The target is alpha-amylase from Mycobacterium tuberculosis.

Target sequence: MQPFITRLNIIRRLHPAFQQLRTIHFHHVDNDALLAYSKFDPATGDCVLVVVTLNAFGPEEATLWLDMAALGMEDYDRFWVRDEITGEEYQWGQANYIRIDPARAVAHIINMPAVPYESRNTLLRRR

Starting minibinder: DSEKEKKEVLKRLKKQIESELDEEGAKEVFNLLLEFVKAFDKSGNAAKALKEVKNKFSGKNLSKEKMYMFMVLVSELVIYIYMVHGSFMNQ

This is the structural model for those sequences.
């Protein structure tokens, strides 16, 4: 419990994307027990995606459908991500399988590709 | 004890909201968070509580930005409750 919170705080300090509440985008997850949102830092493009379970009692799974435009991407793009909690790397695209087990972690923080400089002002204006 | 810690987390989240929004907007978003806490205290089910608050206020013409901010703050509150107070999960 405490080590997990400490780890989350370290990840938050390492990612400028966590410094504000204004670049939030929620992505579609086909399970109401899960939330997935992304944030990016306008200055650096640093981008994280957070998956949180609202069910403390058992694992949940879903297909995560990314709003690719909100990430500065085309629908057909494929890219590598790293889960900051597990250290595991995956190749992701628009549709991705996710599973979260509250016995192991109630949240995962995914290190996403940086938002391209050319996209940042446009994405800030989307509101 | 857990009520005291929940109040401290809510106080911290209120300050965070106030740093991002004007007085009226901050009040709106914080009220949503309080409605979530009330619903969660009643049912013990975070997904149900979130759905109830979203449904209750969806017709109030809240901006998408404020609703998203509310949902992120719910996520942070839920993580804090589950990870710091594992005993709450024994309900």
């Amino acid at each position: 419990m405490q080590p997990f919170i400490t780890r989350l705080n370290i990840i938050r300090r390492l990612h400028p994307a966590f410094q504000q509440l204004r670049t939030i985008h929620f992505h579609h997850v086909d399970n109401d027990a899960l939330l997935a949102y992304s944030k990016f830092d306008p200055a650096t493009g640093d981008c994280v995606l957070v998956v949180v379970t609202l069910n403390a009692f058992g694992p949940e799974e879903a297909t995560l459908w990314l709003d690719m435009a909100a990430l500065g991407m085309e629908d057909y793009d494929r890219f590598w991500v790293r889960d900051e909690i597990t250290g595991e790397e995956y190749q992701w695209g628009q549709a991705n399988y996710i599973r979260i087990d509250p016995a192991r972690a109630v949240a995962h923080i995914i290190n996403m590709p940086a938002v391209p400089y050319e996209s940042r002002n446009t994405l800030l204006r989307r509101r | 004890d857990s009520e005291k810690e929940k109040k401290e987390v809510l106080k911290r989240l209120k300050k965070q909201i106030e740093s991002e929004l004007d007085e009226e907007g901050a009040k709106e978003v914080f009220n949503l968070l309080l409605e979530f806490v009330k619903a969660f205290d009643k049912s013990g089910n975070a997904a149900k509580a979130l759905k109830e608050v979203k449904n209750k206020f969806s017709g109030k013409n809240l901006s998408k930005e404020k609703m998203y901010m509310f949902m992120v703050l719910v996520s942070e509150l839920v993580i804090y409750i589950y990870m710091v107070h594992g005993s709450f999960m024994n309900q």

No binding was measured; every structure and outcome described here is a computed prediction.

## Variant 1: four positions in helix 4

The binder mutations Tyr68Leu, Met69Lys, Val72Ile and Ser75Met together rank far worse than the starting design. The original side chains lie against the target's Leu21, Ile24, His25, Phe26, Tyr37 and Val52. The variant cannot be placed reliably on the target. Disruption of this largely hydrophobic patch is a plausible cause, but no single mutation can be blamed.

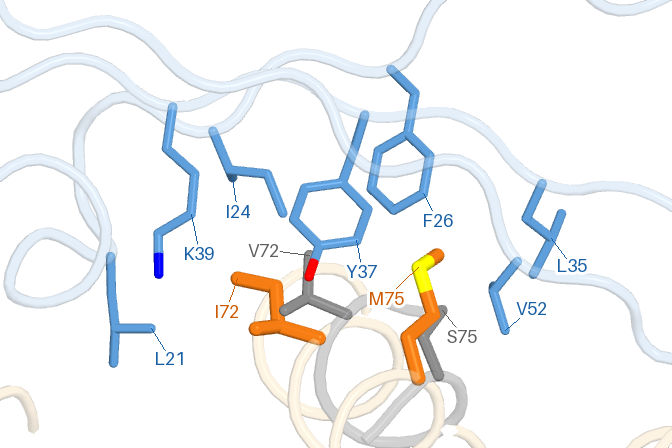
Val72Ile and Ser75Met near target Ile24, Phe26, Tyr37 and Val52, with old side chains gray, new ones orange and target residues blue. Throughout, dashed lines are the polar contacts of just the one model drawn; the discussion ignores those that don't recur across predictions.

## Variant 2: positions 20 and 64

Glu20Lys with Lys64Arg is predicted to impair binding. The binder's Glu20 accepts a hydrogen bond from the backbone of target Leu21. Lysine still touches that residue but cannot act as an acceptor, which may explain the decline. Binder Gln16 also loses contact with Leu21, while the new Arg64 only grazes target His25.

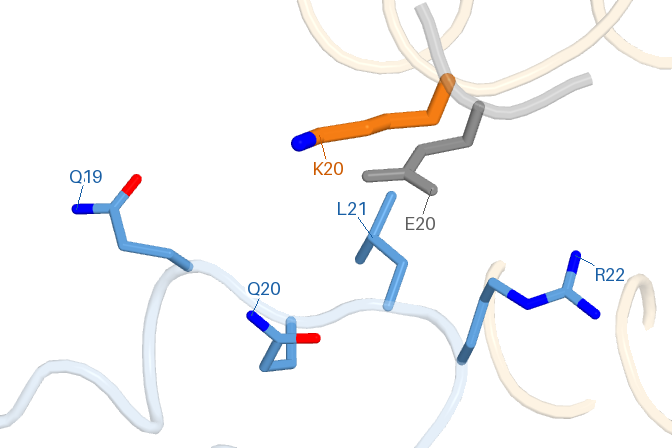
Glu20Lys beside target Gln19, Gln20, Leu21 and Arg22.

## Variant 3: position 76

Glu76Trp is predicted to improve binding and becomes the running best. Glutamate forms a salt bridge with target Arg12, whereas tryptophan rests against Leu8, Arg12 and Phe18. A large ring seems to suit this partly nonpolar site better than an acid does. Binder Ser75 and Tyr80 also gain hydrogen bonds to target Tyr37 and Asn9, respectively, although Tyr82 loses several contacts.

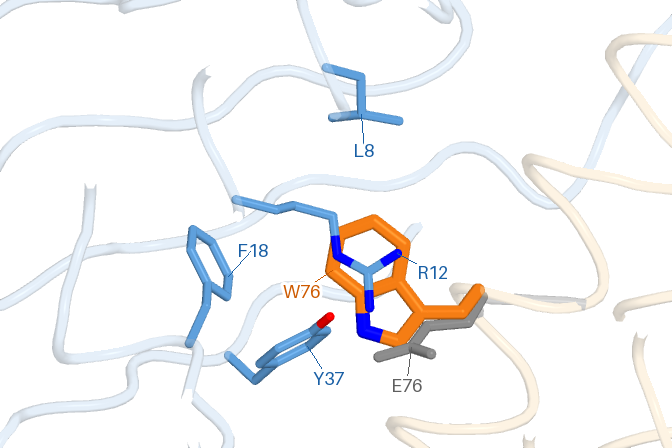
Glu76Trp with target Leu8, Arg12, Phe18 and Tyr37.

## Variant 4: positions 34, 68, 76 and 83

Combining Leu34Glu, Tyr68Lys, Trp76Phe and Met83Glu ranks lower than the running best. Phenylalanine loses the tryptophan's contacts and just reaches target Tyr37. Glu83 lies against target Gln2, Phe4 and Ile5, putting a charge beside hydrophobic groups. Binder Lys68 gains backbone hydrogen bonds, position 34 stays off the interface, and salt bridges to target Arg22 disappear. Several of these changes could contribute.

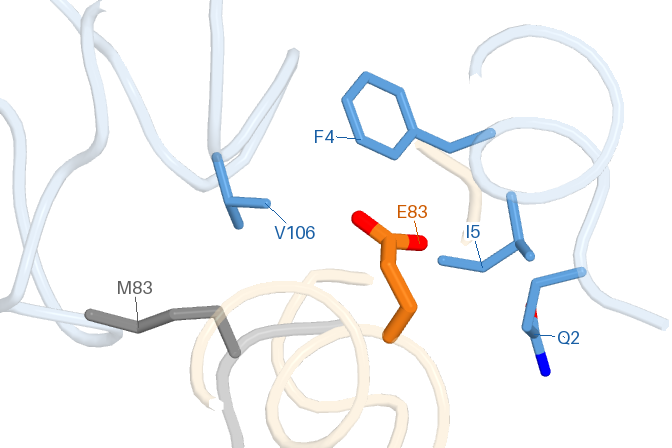
Met83Glu near target Gln2, Phe4, Ile5 and Val106, with the old binder laid onto the new pose.

## Variant 5: positions 20, 47, 68 and 78

Glu20Asp, Ala47Leu, Tyr68Asp and Val78Ile are jointly predicted to boost binding, and all four join Trp76 in the running best. Asp20 keeps the hydrogen bond to the target's Leu21 backbone, though it gives up the bonds to Arg22. Leu47 extends alanine's contact with target Leu54 to Asp32. Asp68 still meets target Ile24 and Phe26, while Ile78 makes only light contact. Binder Gln16 and Trp76 gain hydrogen bonds to target Arg12 and Tyr37, respectively. The credit belongs to the set.

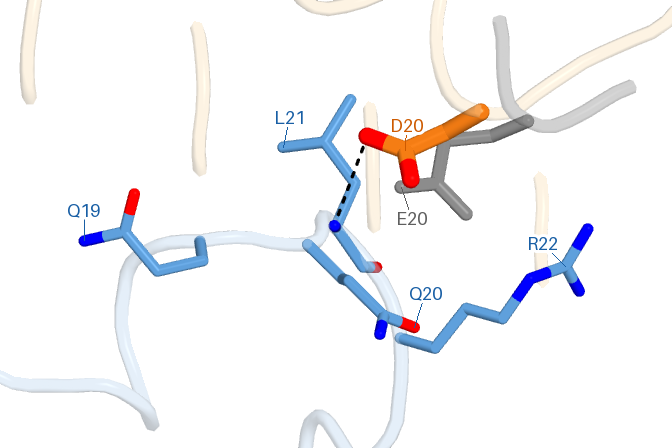
Glu20Asp beside target Gln19, Gln20, Leu21 and Arg22.

## Variant 6: position 85

His85Phe leaves the ranking essentially unchanged and is not kept. Neither ring makes lasting contact with the target, so the added hydrophobicity apparently has nothing to work on.

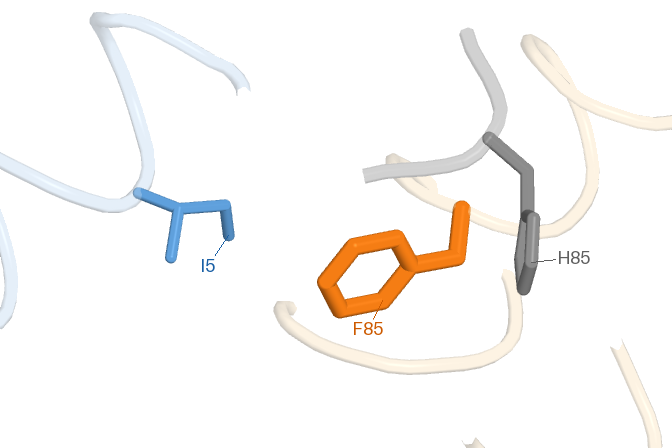
His85Phe with target Ile5.

## Variant 7: positions 69 and 79

Met69Ala with Ile79Val is predicted to diminish binding sharply. In the running best, Met69 covers target Leu21, and Ile79 sits among target Val52, Val106 and Ala107. With both shortened, no dependable complex emerges. Removing nonpolar bulk may leave gaps in the interface, though the two effects cannot be separated.

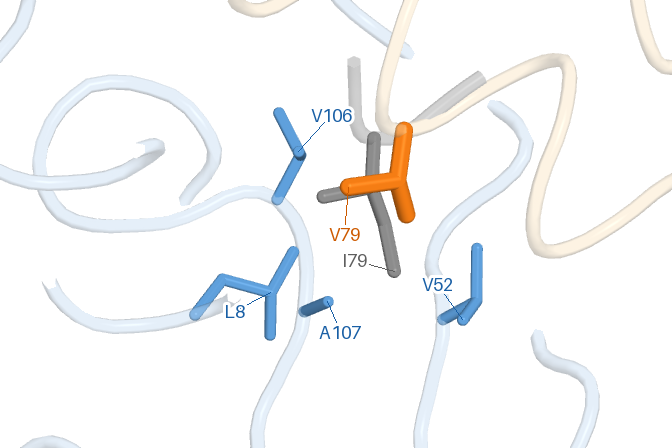
Ile79Val among target Leu8, Val52, Val106 and Ala107.

## Variant 8: position 88

Phe88Tyr ranks about level with the running best and is set aside. In this pose the phenylalanine, in a binder loop, only brushes target Ala103. Tyrosine has no consistent contact, and its hydroxyl finds no target partner.

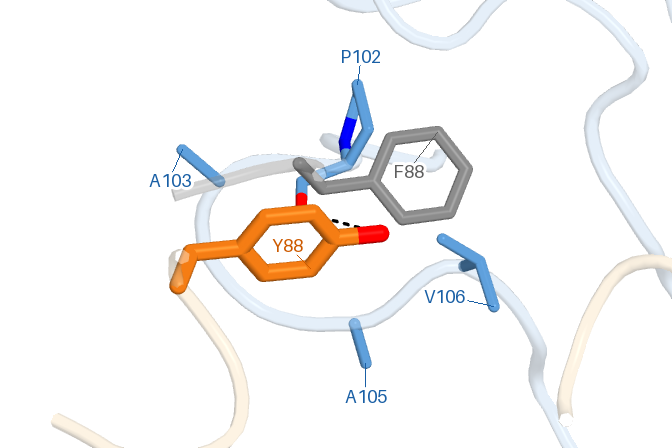
Phe88Tyr near target Pro102, Ala103 and Val106, with the old binder laid onto the new pose.

## Variant 9: positions 71 and 82

Met71Lys with Tyr82Ser ranks higher, and both are carried into the running best. Lysine retains methionine's contact with target Phe26, probably through its hydrocarbon stem. Serine keeps tyrosine's contact with target Val106 but loses Ala56. Nearby, binder Ile78 gains Val106, and Ile79 and Tyr80 both reach target Leu8. The smaller residue at 82 may let helix 4 settle differently, but neither mutation is tested alone.

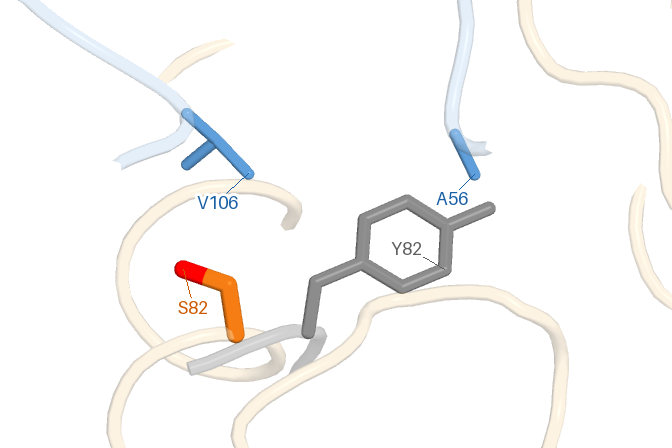
Tyr82Ser beside target Ala56 and Val106.

## Variant 10: positions 19 and 75

Ser19Asn with Ser75Ala has little predicted effect on binding, so the running best stands. Binder position 19 is off the interface either way. Ala75 stays against target Val52 but loses serine's contact and hydrogen bond with Tyr37, suggesting that this bond is dispensable.

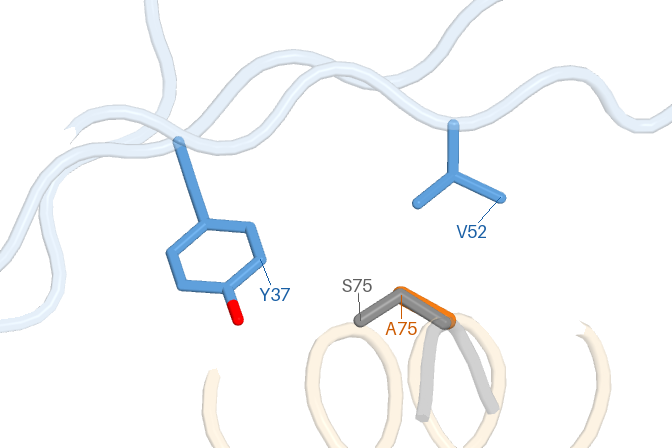
Ser75Ala with target Tyr37 and Val52.

## Variant 11: positions 17, 72, 78 and 80

With Ile17Phe, Val72Ala, Ile78Ser and Tyr80Leu, the design ranks far lower. Ile17 only skims target Leu21, but the other three are well engaged: Val72 with target Ile24, Phe26 and Tyr37, Ile78 with Val52 and Val106, and Tyr80 with Leu8 and, through a hydrogen bond, Arg12. The variant has no trustworthy pose, perhaps because so much packing is stripped away at once.

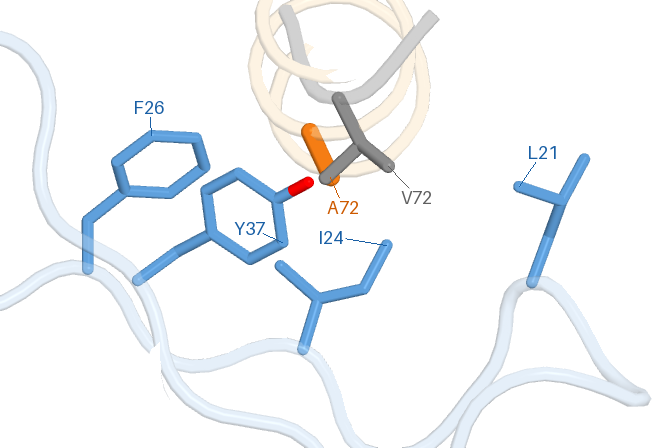
Val72Ala near target Leu21, Ile24, Phe26 and Tyr37, with the variant laid onto the earlier design's pose.

## Variant 12: position 17

Ile17Leu makes no appreciable difference to the ranking and is not adopted. Leucine meets target Leu21 more fully than isoleucine does, and binder Met83 picks up target Ile5. Extra contact evidently does not guarantee a better prediction.

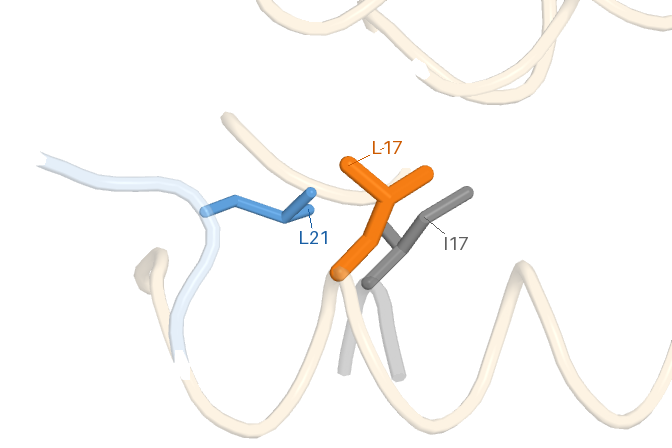
Ile17Leu beside target Leu21.

## Variant 13: positions 68 and 76

Asp68Tyr with Trp76Lys is predicted to impair binding. The restored Tyr68 adds target Ile24 to its contact with Phe26. Lys76, however, loses tryptophan's contacts with target Leu8, Arg12, Phe18 and Tyr37, and brings a positive charge close to target Lys39. Binder Ile79 and Tyr80 also let go of Leu8. Repulsion and lost packing are likely contributors, although the lysine is not tested alone.

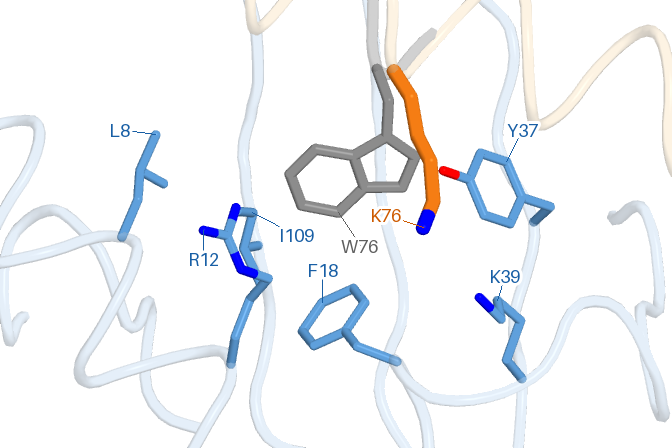
Trp76Lys among target Leu8, Arg12, Phe18, Tyr37 and Lys39.

## Variant 14: positions 20 and 80

Asp20Phe with Tyr80Asp ranks worse. Phe20 lies along target Gln19 to Leu21 and bonds to Arg22 through its own backbone, but its ring cannot replace aspartate's hydrogen bond to Leu21. Asp80 forms a salt bridge with target Arg12 while surrendering tyrosine's contact with Leu8. The new interactions seem not to repay the losses.

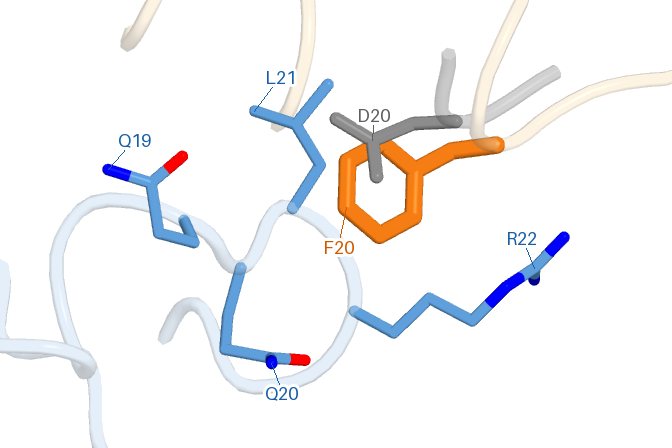
Asp20Phe beside target Gln19, Gln20, Leu21 and Arg22.

## Variant 15: position 12

Arg12Lys, in the binder's first helix, scarcely alters predicted binding and is dropped. The arginine only just reaches target Asn9, and lysine keeps the charge without any regular contact, so little appears to be at stake.

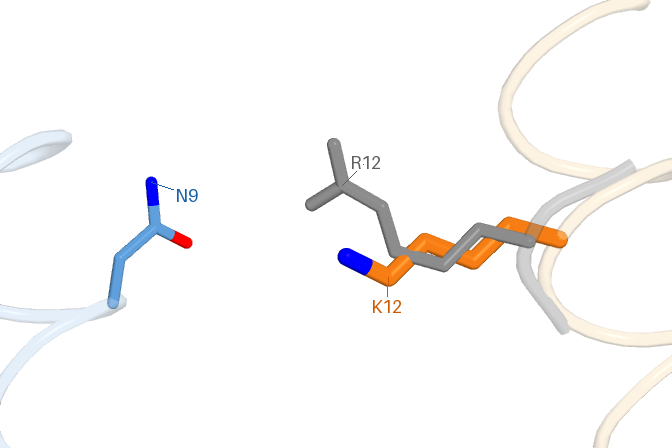
The binder's Arg12Lys near target Asn9.

## Variant 16: position 47

Leu47Lys ranks much the same as the running best, which retains leucine. Lysine preserves the contacts with target Asp32 and Leu54 and adds a salt bridge to Asp32. Such a bridge may gain little because both charges must shed water to form it.

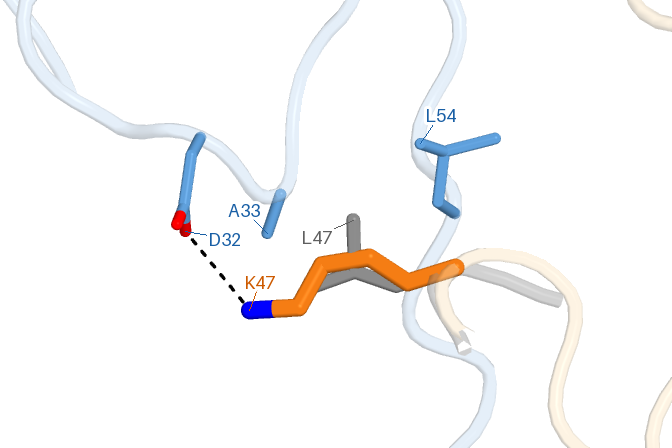
Leu47Lys with target Asp32, Ala33 and Leu54.

## Variant 17: positions 11 and 76

Lys11Glu with Trp76Gln leaves predicted binding about where it is, and neither is kept. Binder position 11 makes no sustained target contact. Gln76 only lightly touches target Phe18, Tyr37 and Lys39, and binder Ile79 loses target Leu8. The contacts do not explain why losing tryptophan costs so little. Since glutamine is neutral, avoiding charge here may matter as much as filling the site.

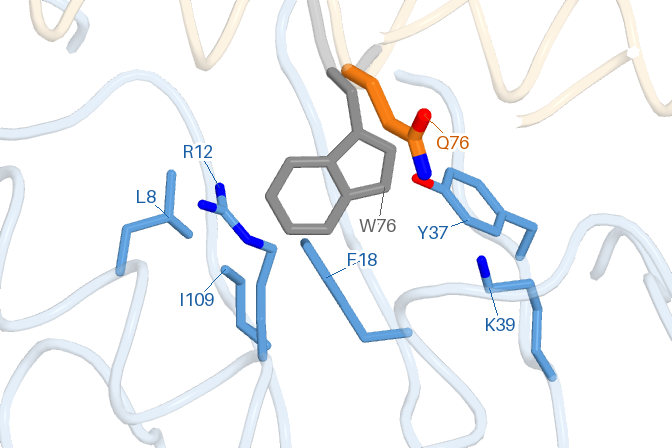
Trp76Gln among target Leu8, Arg12, Phe18, Tyr37 and Lys39.

## What the predictions favor

The best design overall is variant 9, which ranks far better than the start and has a confidently predicted interface. It carries Glu20Asp, Ala47Leu, Tyr68Asp, Met71Lys, Glu76Trp, Val78Ile and Tyr82Ser.

Final sequence: DSEKEKKEVLKRLKKQIESDLDEEGAKEVFNLLLEFVKAFDKSGNALKALKEVKNKFSGKNLSKEKMDMFKVLVSWLIIYISMVHGSFMNQ

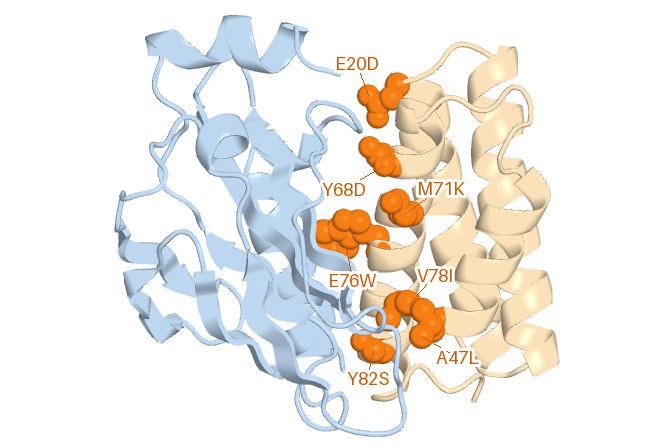
The final complex, with the target pale blue, the binder pale orange and side chains that differ from the start as orange spheres.

The predictions favor a largely hydrophobic face on binder helix 4. Met69 and Val72 cover the target patch of Leu21, Ile24, Phe26 and Tyr37. Ile78 meets target Val52 and Val106, while Ile79 and Tyr80 meet Leu8. Farther along, binder Met83 and Val84 reach target Phe4 and Ile5, and Phe88 and Met89 lie on the loop from Leu54 to Phe57.

At binder position 76, the models favor a neutral residue: tryptophan beats glutamate, and glutamine holds level in the one pairing tried. At position 20, they favor aspartate or glutamate, which can accept a hydrogen bond from the target's Leu21 backbone. Small residues suffice at 75 and 82, charged ones are tolerated at 68 and 71, and either leucine or lysine suits 47, near target Asp32.

The changes to avoid, inferred from combined mutations, are shrinking several of the hydrophobic side chains at 69, 72, 78 and 79, placing a positive charge near target Lys39, and removing the acceptor at 20. An added salt bridge offers no assured predicted gain.